Designing a nanobody against a bacterial Lrp/AsnC family transcriptional regulator

The target is a bacterial Lrp/AsnC family transcriptional regulator, with this sequence: MSVEAYVFIECDHSRSREVHDKLMKIAGVKEAKIVTGPYDIIAVVAASNFKVMGEVVISKIQKLNYVKRTLTNVIME

The starting nanobody, numbered sequentially along its chain, is: QVQLQESGGGLVQAGGSLRLSCAASGTIRRIINSGWYRQAPGKERELVASISSDGSTNYADSVKGRFTISRDNAKNTVYLQMNSLKPEDTAVYYCAVWELINSRRMQFMYYWGQGTQVTVSS

The two are predicted to dock like this:
Amino acid sequence: MSVEAYVFIECDHSRSREVHDKLMKIAGVKEAKIVTGPYDIIAVVAASNFKVMGEVVISKIQKLNYVKRTLTNVIME
Amino acid sequence: QVQLQESGGGLVQAGGSLRLSCAASGTIRRIINSGWYRQAPGKERELVASISSDGSTNYADSVKGRFTISRDNAKNTVYLQMNSLKPEDTAVYYCAVWELINSRRMQFMYYWGQGTQVTVSS
């Protein structure tokens, strides 16, 4: 029906809370958590297909201020 | 890893043209989508144009008819031809790539370039 993914988000300047709050306003972002480790936030995202995921959902995440890089792992099950 | 390098920015008078280039280097696997984004002072980064691996293009309404995105697969380079430039096109322009880095695991990486300044004087 739809595709889902975990998105690992790297932010700069210790701005994780600001980015998290903006993430939760993006359609397609189901949840997001600030985490420890090499990435700052892990989000669960959904889209109708891979093209929409990349061009619409991930693109909106990536363009947020302080977002440096994202890694998307598609959920297989 | 993929590295992205933008070039072709600069100062130009309104009505003029510029051509931006984004060269991808390093270990390149399969690029699914490439795009140009821009960010003006005090504003959020916005999509300008994108091109998918199948050649499909998408443009922001504010640039339709004036900007053309294209790709040279042999050079792993994406271009943005910007015509009829306006002062409101002034921004840092960023190249971005969405790459399938592991097809068996369905893993994707989104990369930014460092940006190139475009300034359009009136």

All structures and binding effects described here are computed predictions, and none has been measured.

The first candidate carries N33H in CDR1 and M106P in CDR3. Neither old residue has known contacts, because the starting nanobody cannot be placed reliably on the target. The pair is computed to be favorable and becomes the incumbent, the design on which later mutations are made. H33 now rests against the target's helix at E55, while P106 lies on target V74 and M76 and forms a backbone hydrogen bond with V74. Proline may steady the loop beside the target's strand, though either mutation could be responsible.

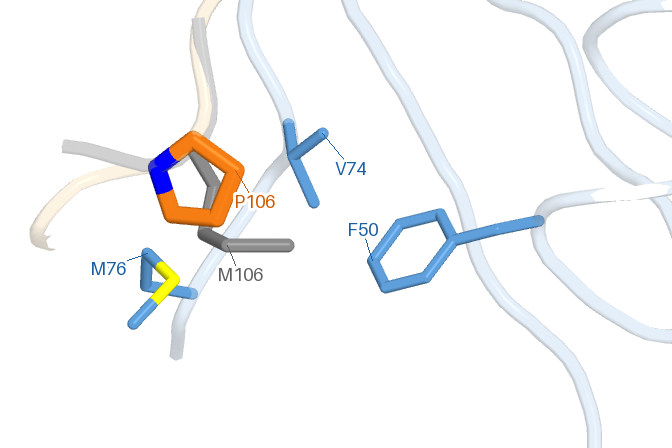
M106P beside target F50, V74 and M76, with the old side chain gray, the new one orange and target residues blue. These views use one predicted model apiece and draw its polar contacts as dashes; the description keeps to bonds found in a majority of the models.

Next come I32E, at a CDR1 position with no lasting target contact, and Y110F in CDR3, where tyrosine lies against target I58, S59 and Q62 and bonds backbone to backbone with T70. The candidate scores above the incumbent and replaces it. E32 stays off the target, and F110 keeps the packing but loses the backbone bond. The binder's H33 now meets target K51, and its framework Y37 reaches E55 and S59. Removing a hydroxyl may suit the greasy surface around I58, but its effect cannot be separated from that of I32E.

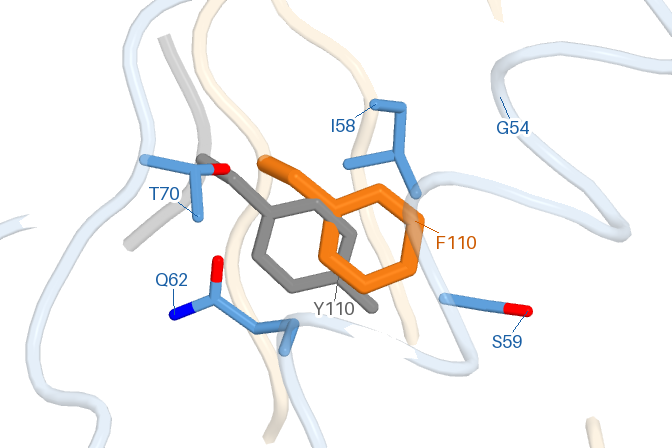
Y110F with target I58, S59, Q62 and T70.

M109A shortens a CDR3 side chain that leans on target L71. It outperforms the incumbent in silico and is kept. A109 only grazes target T70, so added contact does not explain the gain. Perhaps the flexible methionine costs more to hold in place than its packing returns.

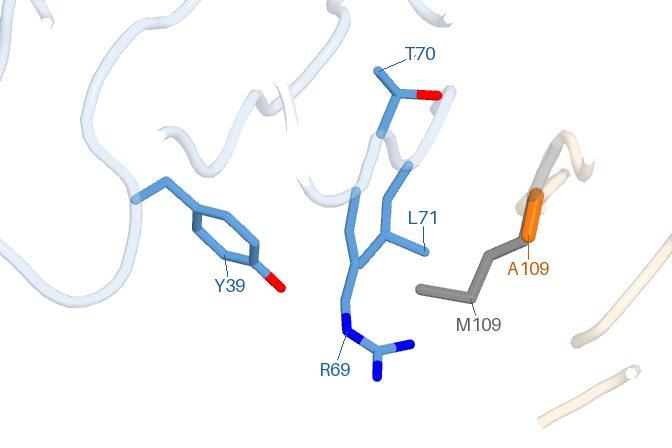
M109A near target T70 and L71.

The next candidate combines S50F and N58F in CDR2 with W98G in CDR3. S50 hydrogen-bonds to target E55, N58 brushes K51, and W98 spans F50, M53, G54 and T72. It scores far below the incumbent and is dropped. No reliable binding mode remains. Losing the large ring that bridges the target's helix and strand is a plausible cause, although the new phenylalanines may also interfere.

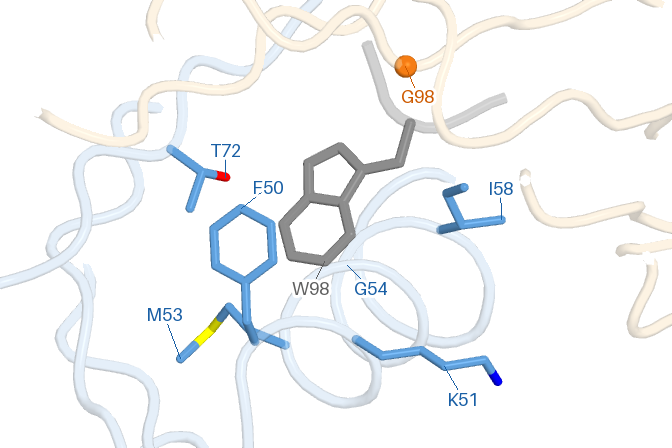
W98G among target F50, M53, G54 and T72.

Q107R, F108R and F110N all fall in CDR3. Q107 touches target L71 and hydrogen-bonds to N73, F108 pairs its backbone with T72 and contacts V74, and F110 covers I58, S59 and Q62. The set is computed to be strongly unfavorable, and the incumbent stands. The complex can no longer be modelled with confidence, perhaps because charged and polar groups suit these largely nonpolar patches poorly.

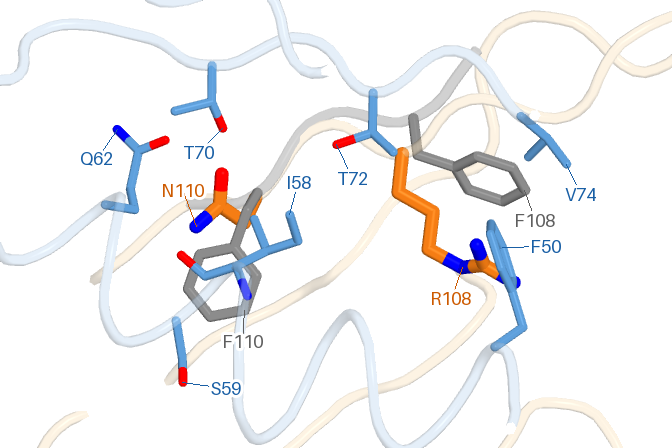
F108R and F110N laid onto the earlier pose, near target I58, Q62, T72 and V74.

F108N and F110S alter the same two phenylalanines, which sit at target T72 and V74 and around I58, while sparing the binder's Q107. This candidate underperforms by a wide margin in silico and is discarded. Again no dependable placement emerges. Since no charge is added, the likelier problem is the loss of one or both rings.

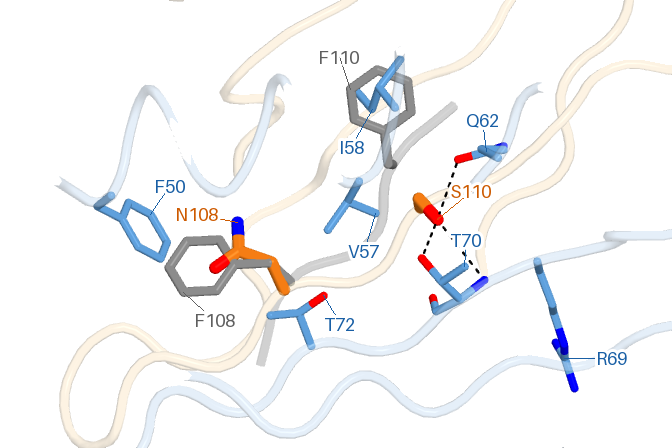
F108N and F110S near target F50, I58, Q62 and T72.

R104S changes a CDR3 arginine with no persistent target contact. It scores far below the incumbent and is not kept. S104 skims target M76 and the binder's H33 regains E55, but framework Y37 loses target E55 and S59, and framework W112 loses S59. These losses lie away from the mutation, suggesting an indirect effect through loop shape.

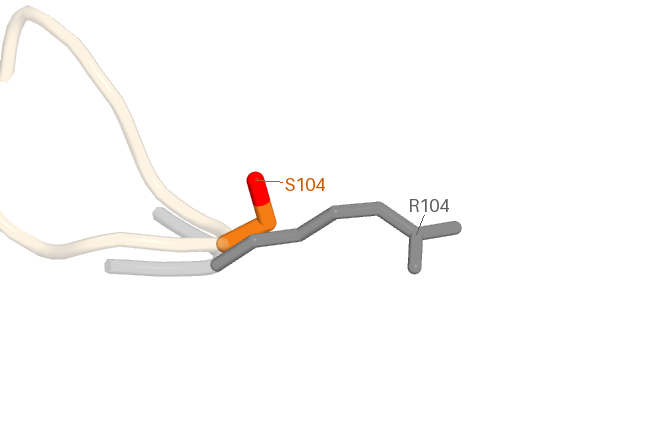
R104S with the old binder laid onto the new pose and no target residue close enough to draw.

N58T and Q107G replace a CDR2 residue that just reaches target K51 and the CDR3 glutamine that engages L71 and N73. The computed effect is strongly unfavorable, so the incumbent stays. The nanobody has no well-defined position on the target. Glycine gives up the side-chain bond and may loosen the stretch that pairs with the target's strand, though N58T could contribute.

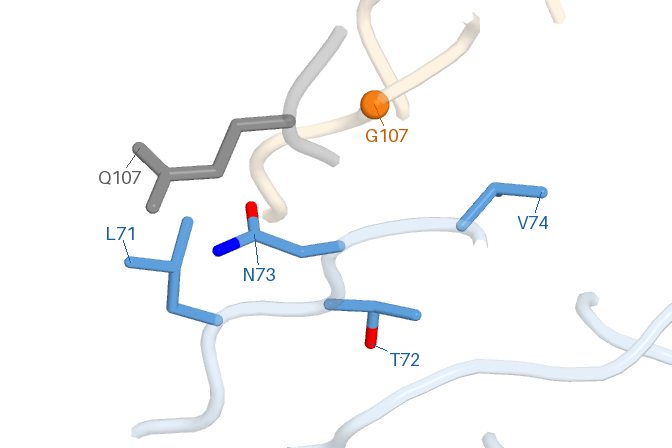
Q107G beside target L71, T72, N73 and V74.

Another candidate joins H33I, where histidine rests on target K51, with S103R and R105H, at CDR3 positions lacking steady contacts. It scores above the incumbent and takes its place. The pose shifts, and I33 settles on target G54 and I58, while R103 and H105 stay clear. The binder's Y37 trades target E55 and S59 for I58 and K63, hydrogen-bonding to the I58 backbone. A nonpolar side chain plausibly suits this face of the helix, but the three mutations share the credit.

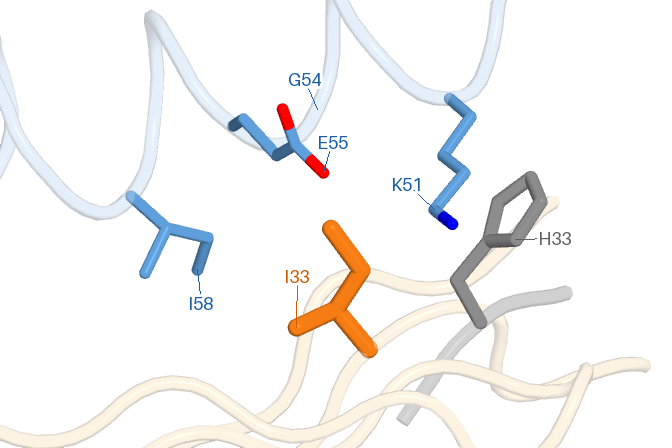
H33I against target K51, G54, E55 and I58.

I33V trims the residue on target G54 and I58, S52F enlarges a CDR2 residue that brushes K51, and R104D reverses a charge at the edge of M76. Together they outperform the incumbent in silico and are carried forward. V33 keeps I58, D104 still only grazes M76, and F52 lies across K51 and E55. The ring may gain by covering the hydrocarbon stems of those charged side chains, though it is not tested alone.

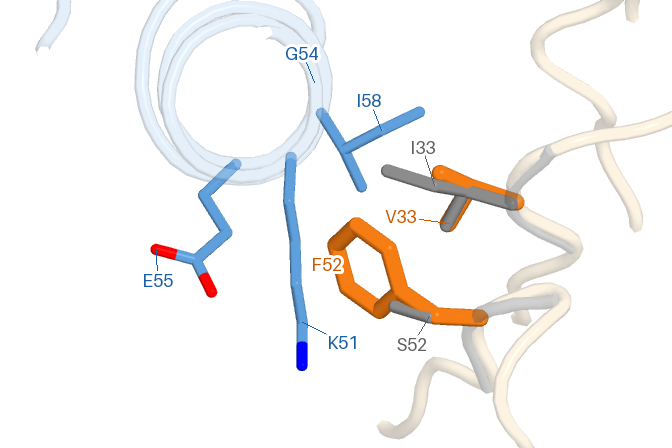
I33V and S52F with target K51, G54, E55 and I58.

V33I, W98R and A109R come next. V33 touches target I58, and A109 lightly meets T70 and L71. W98 now contacts M53, G54, V57, I58 and T72, with a hydrogen bond to T72. The candidate scores far below the incumbent and is set aside. Its docking is too uncertain to read. Isoleucine at 33 has already been accommodated, so suspicion falls on the arginines, especially the one bringing charge into tryptophan's nonpolar site.

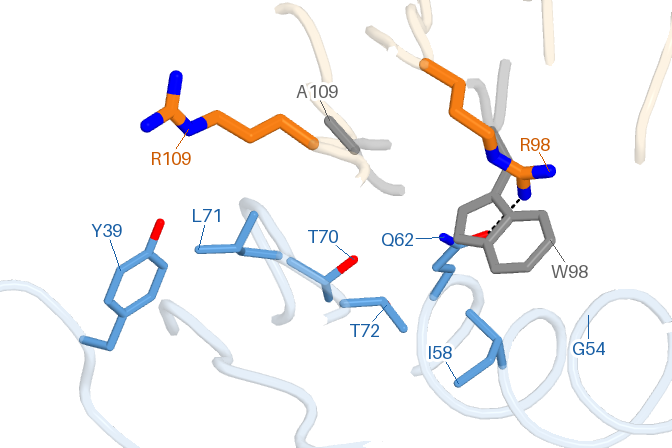
W98R and A109R near target G54, I58, T70, L71 and T72.

F52L, D54S and P106V alter the ring on target K51 and E55, a CDR2 aspartate salt-bridged to K51, and the proline on F50, V74 and M76. In silico the trio underperforms heavily and is dropped. No trustworthy complex is predicted. Weakening the hold on K51 while freeing the CDR3 backbone may disturb two anchors at once.

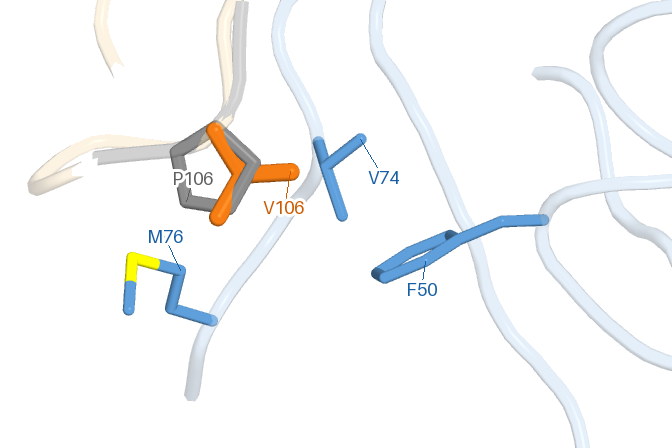
P106V beside target F50, V74 and M76.

F52H, D104N and P106Y revisit the ring on target K51 and E55, the aspartate at the edge of M76, and the proline against F50, V74 and M76. They are computed to be strongly unfavorable, leaving the incumbent in place. H52 and N104 make no lasting contact, and Y106 keeps V74 and M76 but loses F50. The pose shifts, with the binder's V33 leaving target I58 and its Y37 returning to E55 and S59. Losing the phenylalanine may let the nanobody slip along the helix, though the other mutations could also move it.

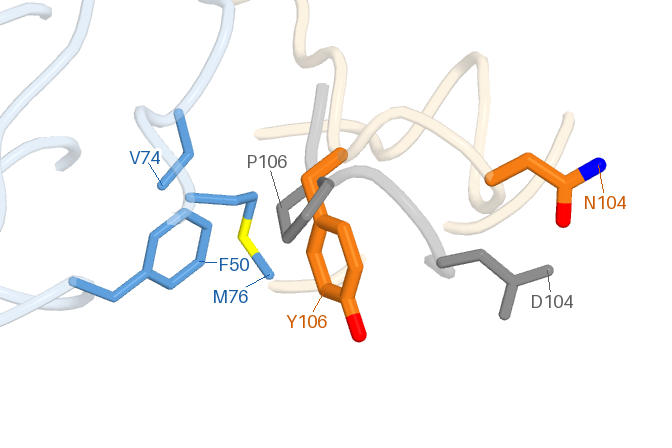
P106Y and D104N with target F50, V74 and M76.

F110Y restores the starting tyrosine where phenylalanine now contacts target I58 and Q62 and pairs its backbone with T70. It scores far below the incumbent and is not adopted. The added hydroxyl is enough to leave the pose unresolved. Tyrosine did dock in an earlier design, so the present arrangement may have less room for that polar group.

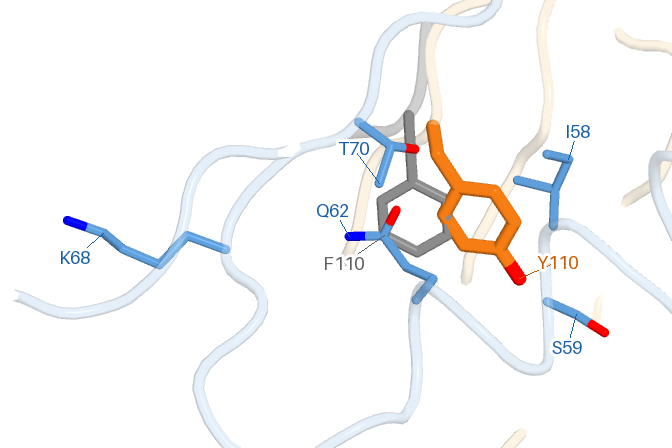
F110Y near target I58, S59, Q62, K68 and T70.

P106Y is now made alone, replacing the proline on target F50, V74 and M76. It underperforms the incumbent in silico and is left behind. Y106 preserves those contacts and the backbone bond to V74. However, the binder's W98 loses its hydrogen bond to target T72, its H105 leaves M76 and its F108 leaves F50. Proline's value may lie in positioning its neighbors.

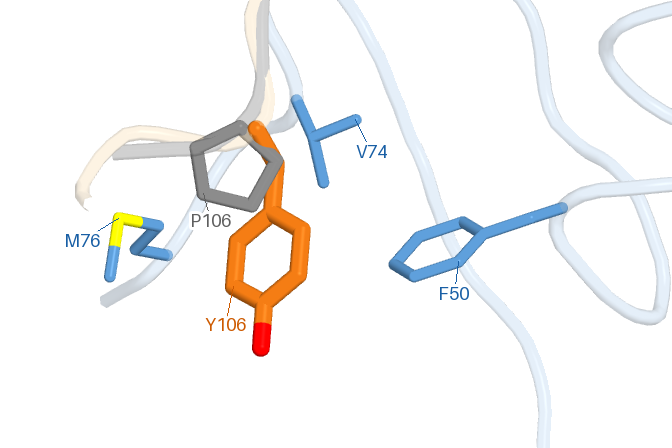
P106Y against target F50, V74 and M76.

D54E lengthens the acid paired with target K51, I101T changes a CDR3 residue that skims L71, and F110G removes the ring from I58 and Q62. The combination is computed to be strongly unfavorable and is discarded. E54 keeps the salt bridge, T101 is out of contact, and G110 still hydrogen-bonds to T70 through its backbone. The binder's W112 picks up target Q62, V67 and K68, but its R45 loses a bond to V67, its L47 leaves I58 and its F108 leaves F50. Backbone bonding probably cannot make up for the missing ring.

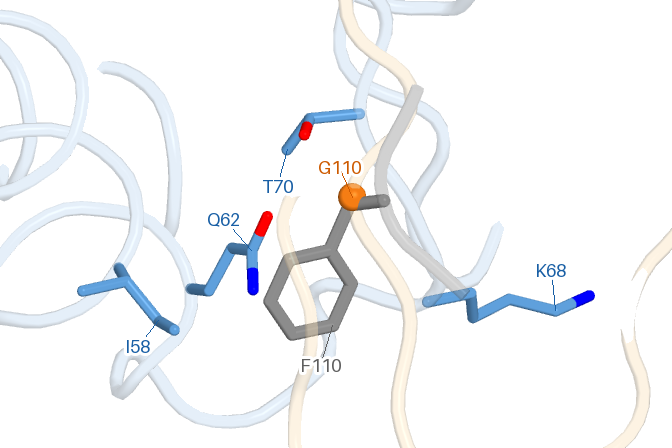
F110G with target I58, Q62, K68 and T70.

F108Q and F110L replace the phenylalanine on target F50, T72 and V74 and the one on I58 and Q62. The candidate scores far below the incumbent, which is retained. The prediction settles on no clear binding mode. Leucine is still nonpolar, so either it lacks the needed shape or glutamine at 108 is enough to spoil the fit.

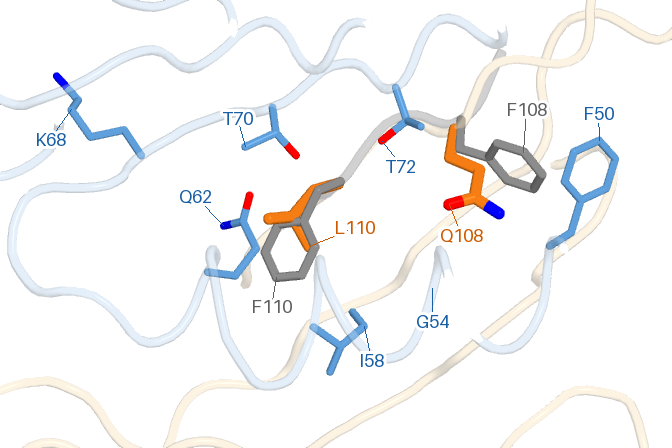
F108Q and F110L laid onto the earlier pose, near target F50, I58, Q62 and T72.

D54Y, D104L and Q107N change the salt bridge to target K51, the glancing contact with M76 and the hydrogen bond to N73. They underperform badly in silico and are not kept. Y54 has no stable partner, L104 still only brushes M76, and the shorter N107 touches N73 without bonding. The binder's S56 and W98 also lose hydrogen bonds to target K51 and T72. This loss of polar anchors probably accounts for much of the decline.

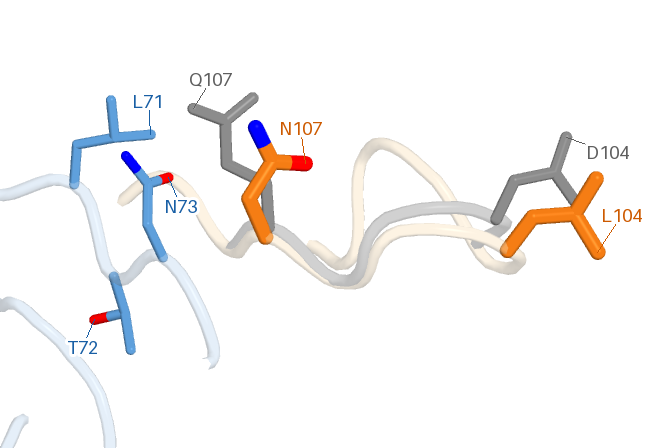
Q107N and D104L near target L71, T72 and N73.

The best design overall is the incumbent formed by I33V, S52F and R104D. It scores far above the starting nanobody and has a confidently predicted interface. Relative to the start, it carries I32E, N33V, S52F, S103R, R104D, R105H, M106P, M109A and Y110F.

Its sequence is: QVQLQESGGGLVQAGGSLRLSCAASGTIRRIEVSGWYRQAPGKERELVASIFSDGSTNYADSVKGRFTISRDNAKNTVYLQMNSLKPEDTAVYYCAVWELINRDHPQFAFYWGQGTQVTVSS

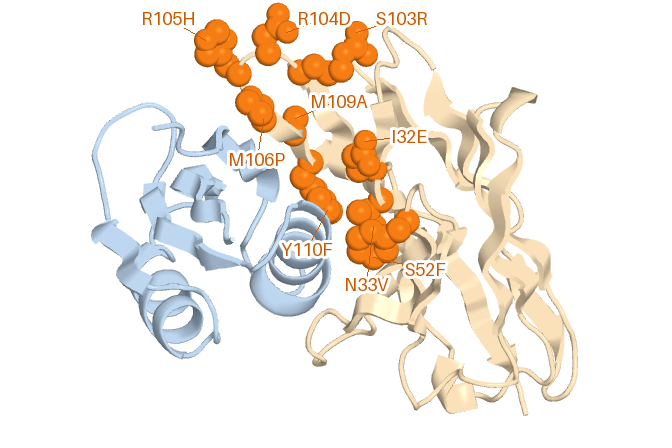
The final complex, with the target pale blue, the binder pale orange and side chains that differ from the start as orange spheres.

For this target, the predictions favor a CDR3 that pairs its backbone with the strand at T70, T72 and V74 while laying aromatic rings toward the neighboring helix. On the binder, that means tryptophan at 98 and phenylalanine at 108 and 110, with proline at 106, glutamine at 107 reaching target N73, and a small residue at 109. Along the helix, they favor a modest nonpolar side chain at binder position 33 against target I58, and phenylalanine at 52, an acid at 54 and serine at 56 around target K51, although these preferences are not isolated by single mutations. The binder's framework Y37, Q39, E44, R45, L47 and W112 complete the modelled interface from target I58 to K68.

The predictions disfavor small or polar replacements for the CDR3 rings, tyrosine at binder position 106 or 110, and combinations that give up the bonds to target K51 and N73. They also advise care at binder position 104, where swapping arginine for serine is computed to be very costly even though the arginine makes no steady contact with the target.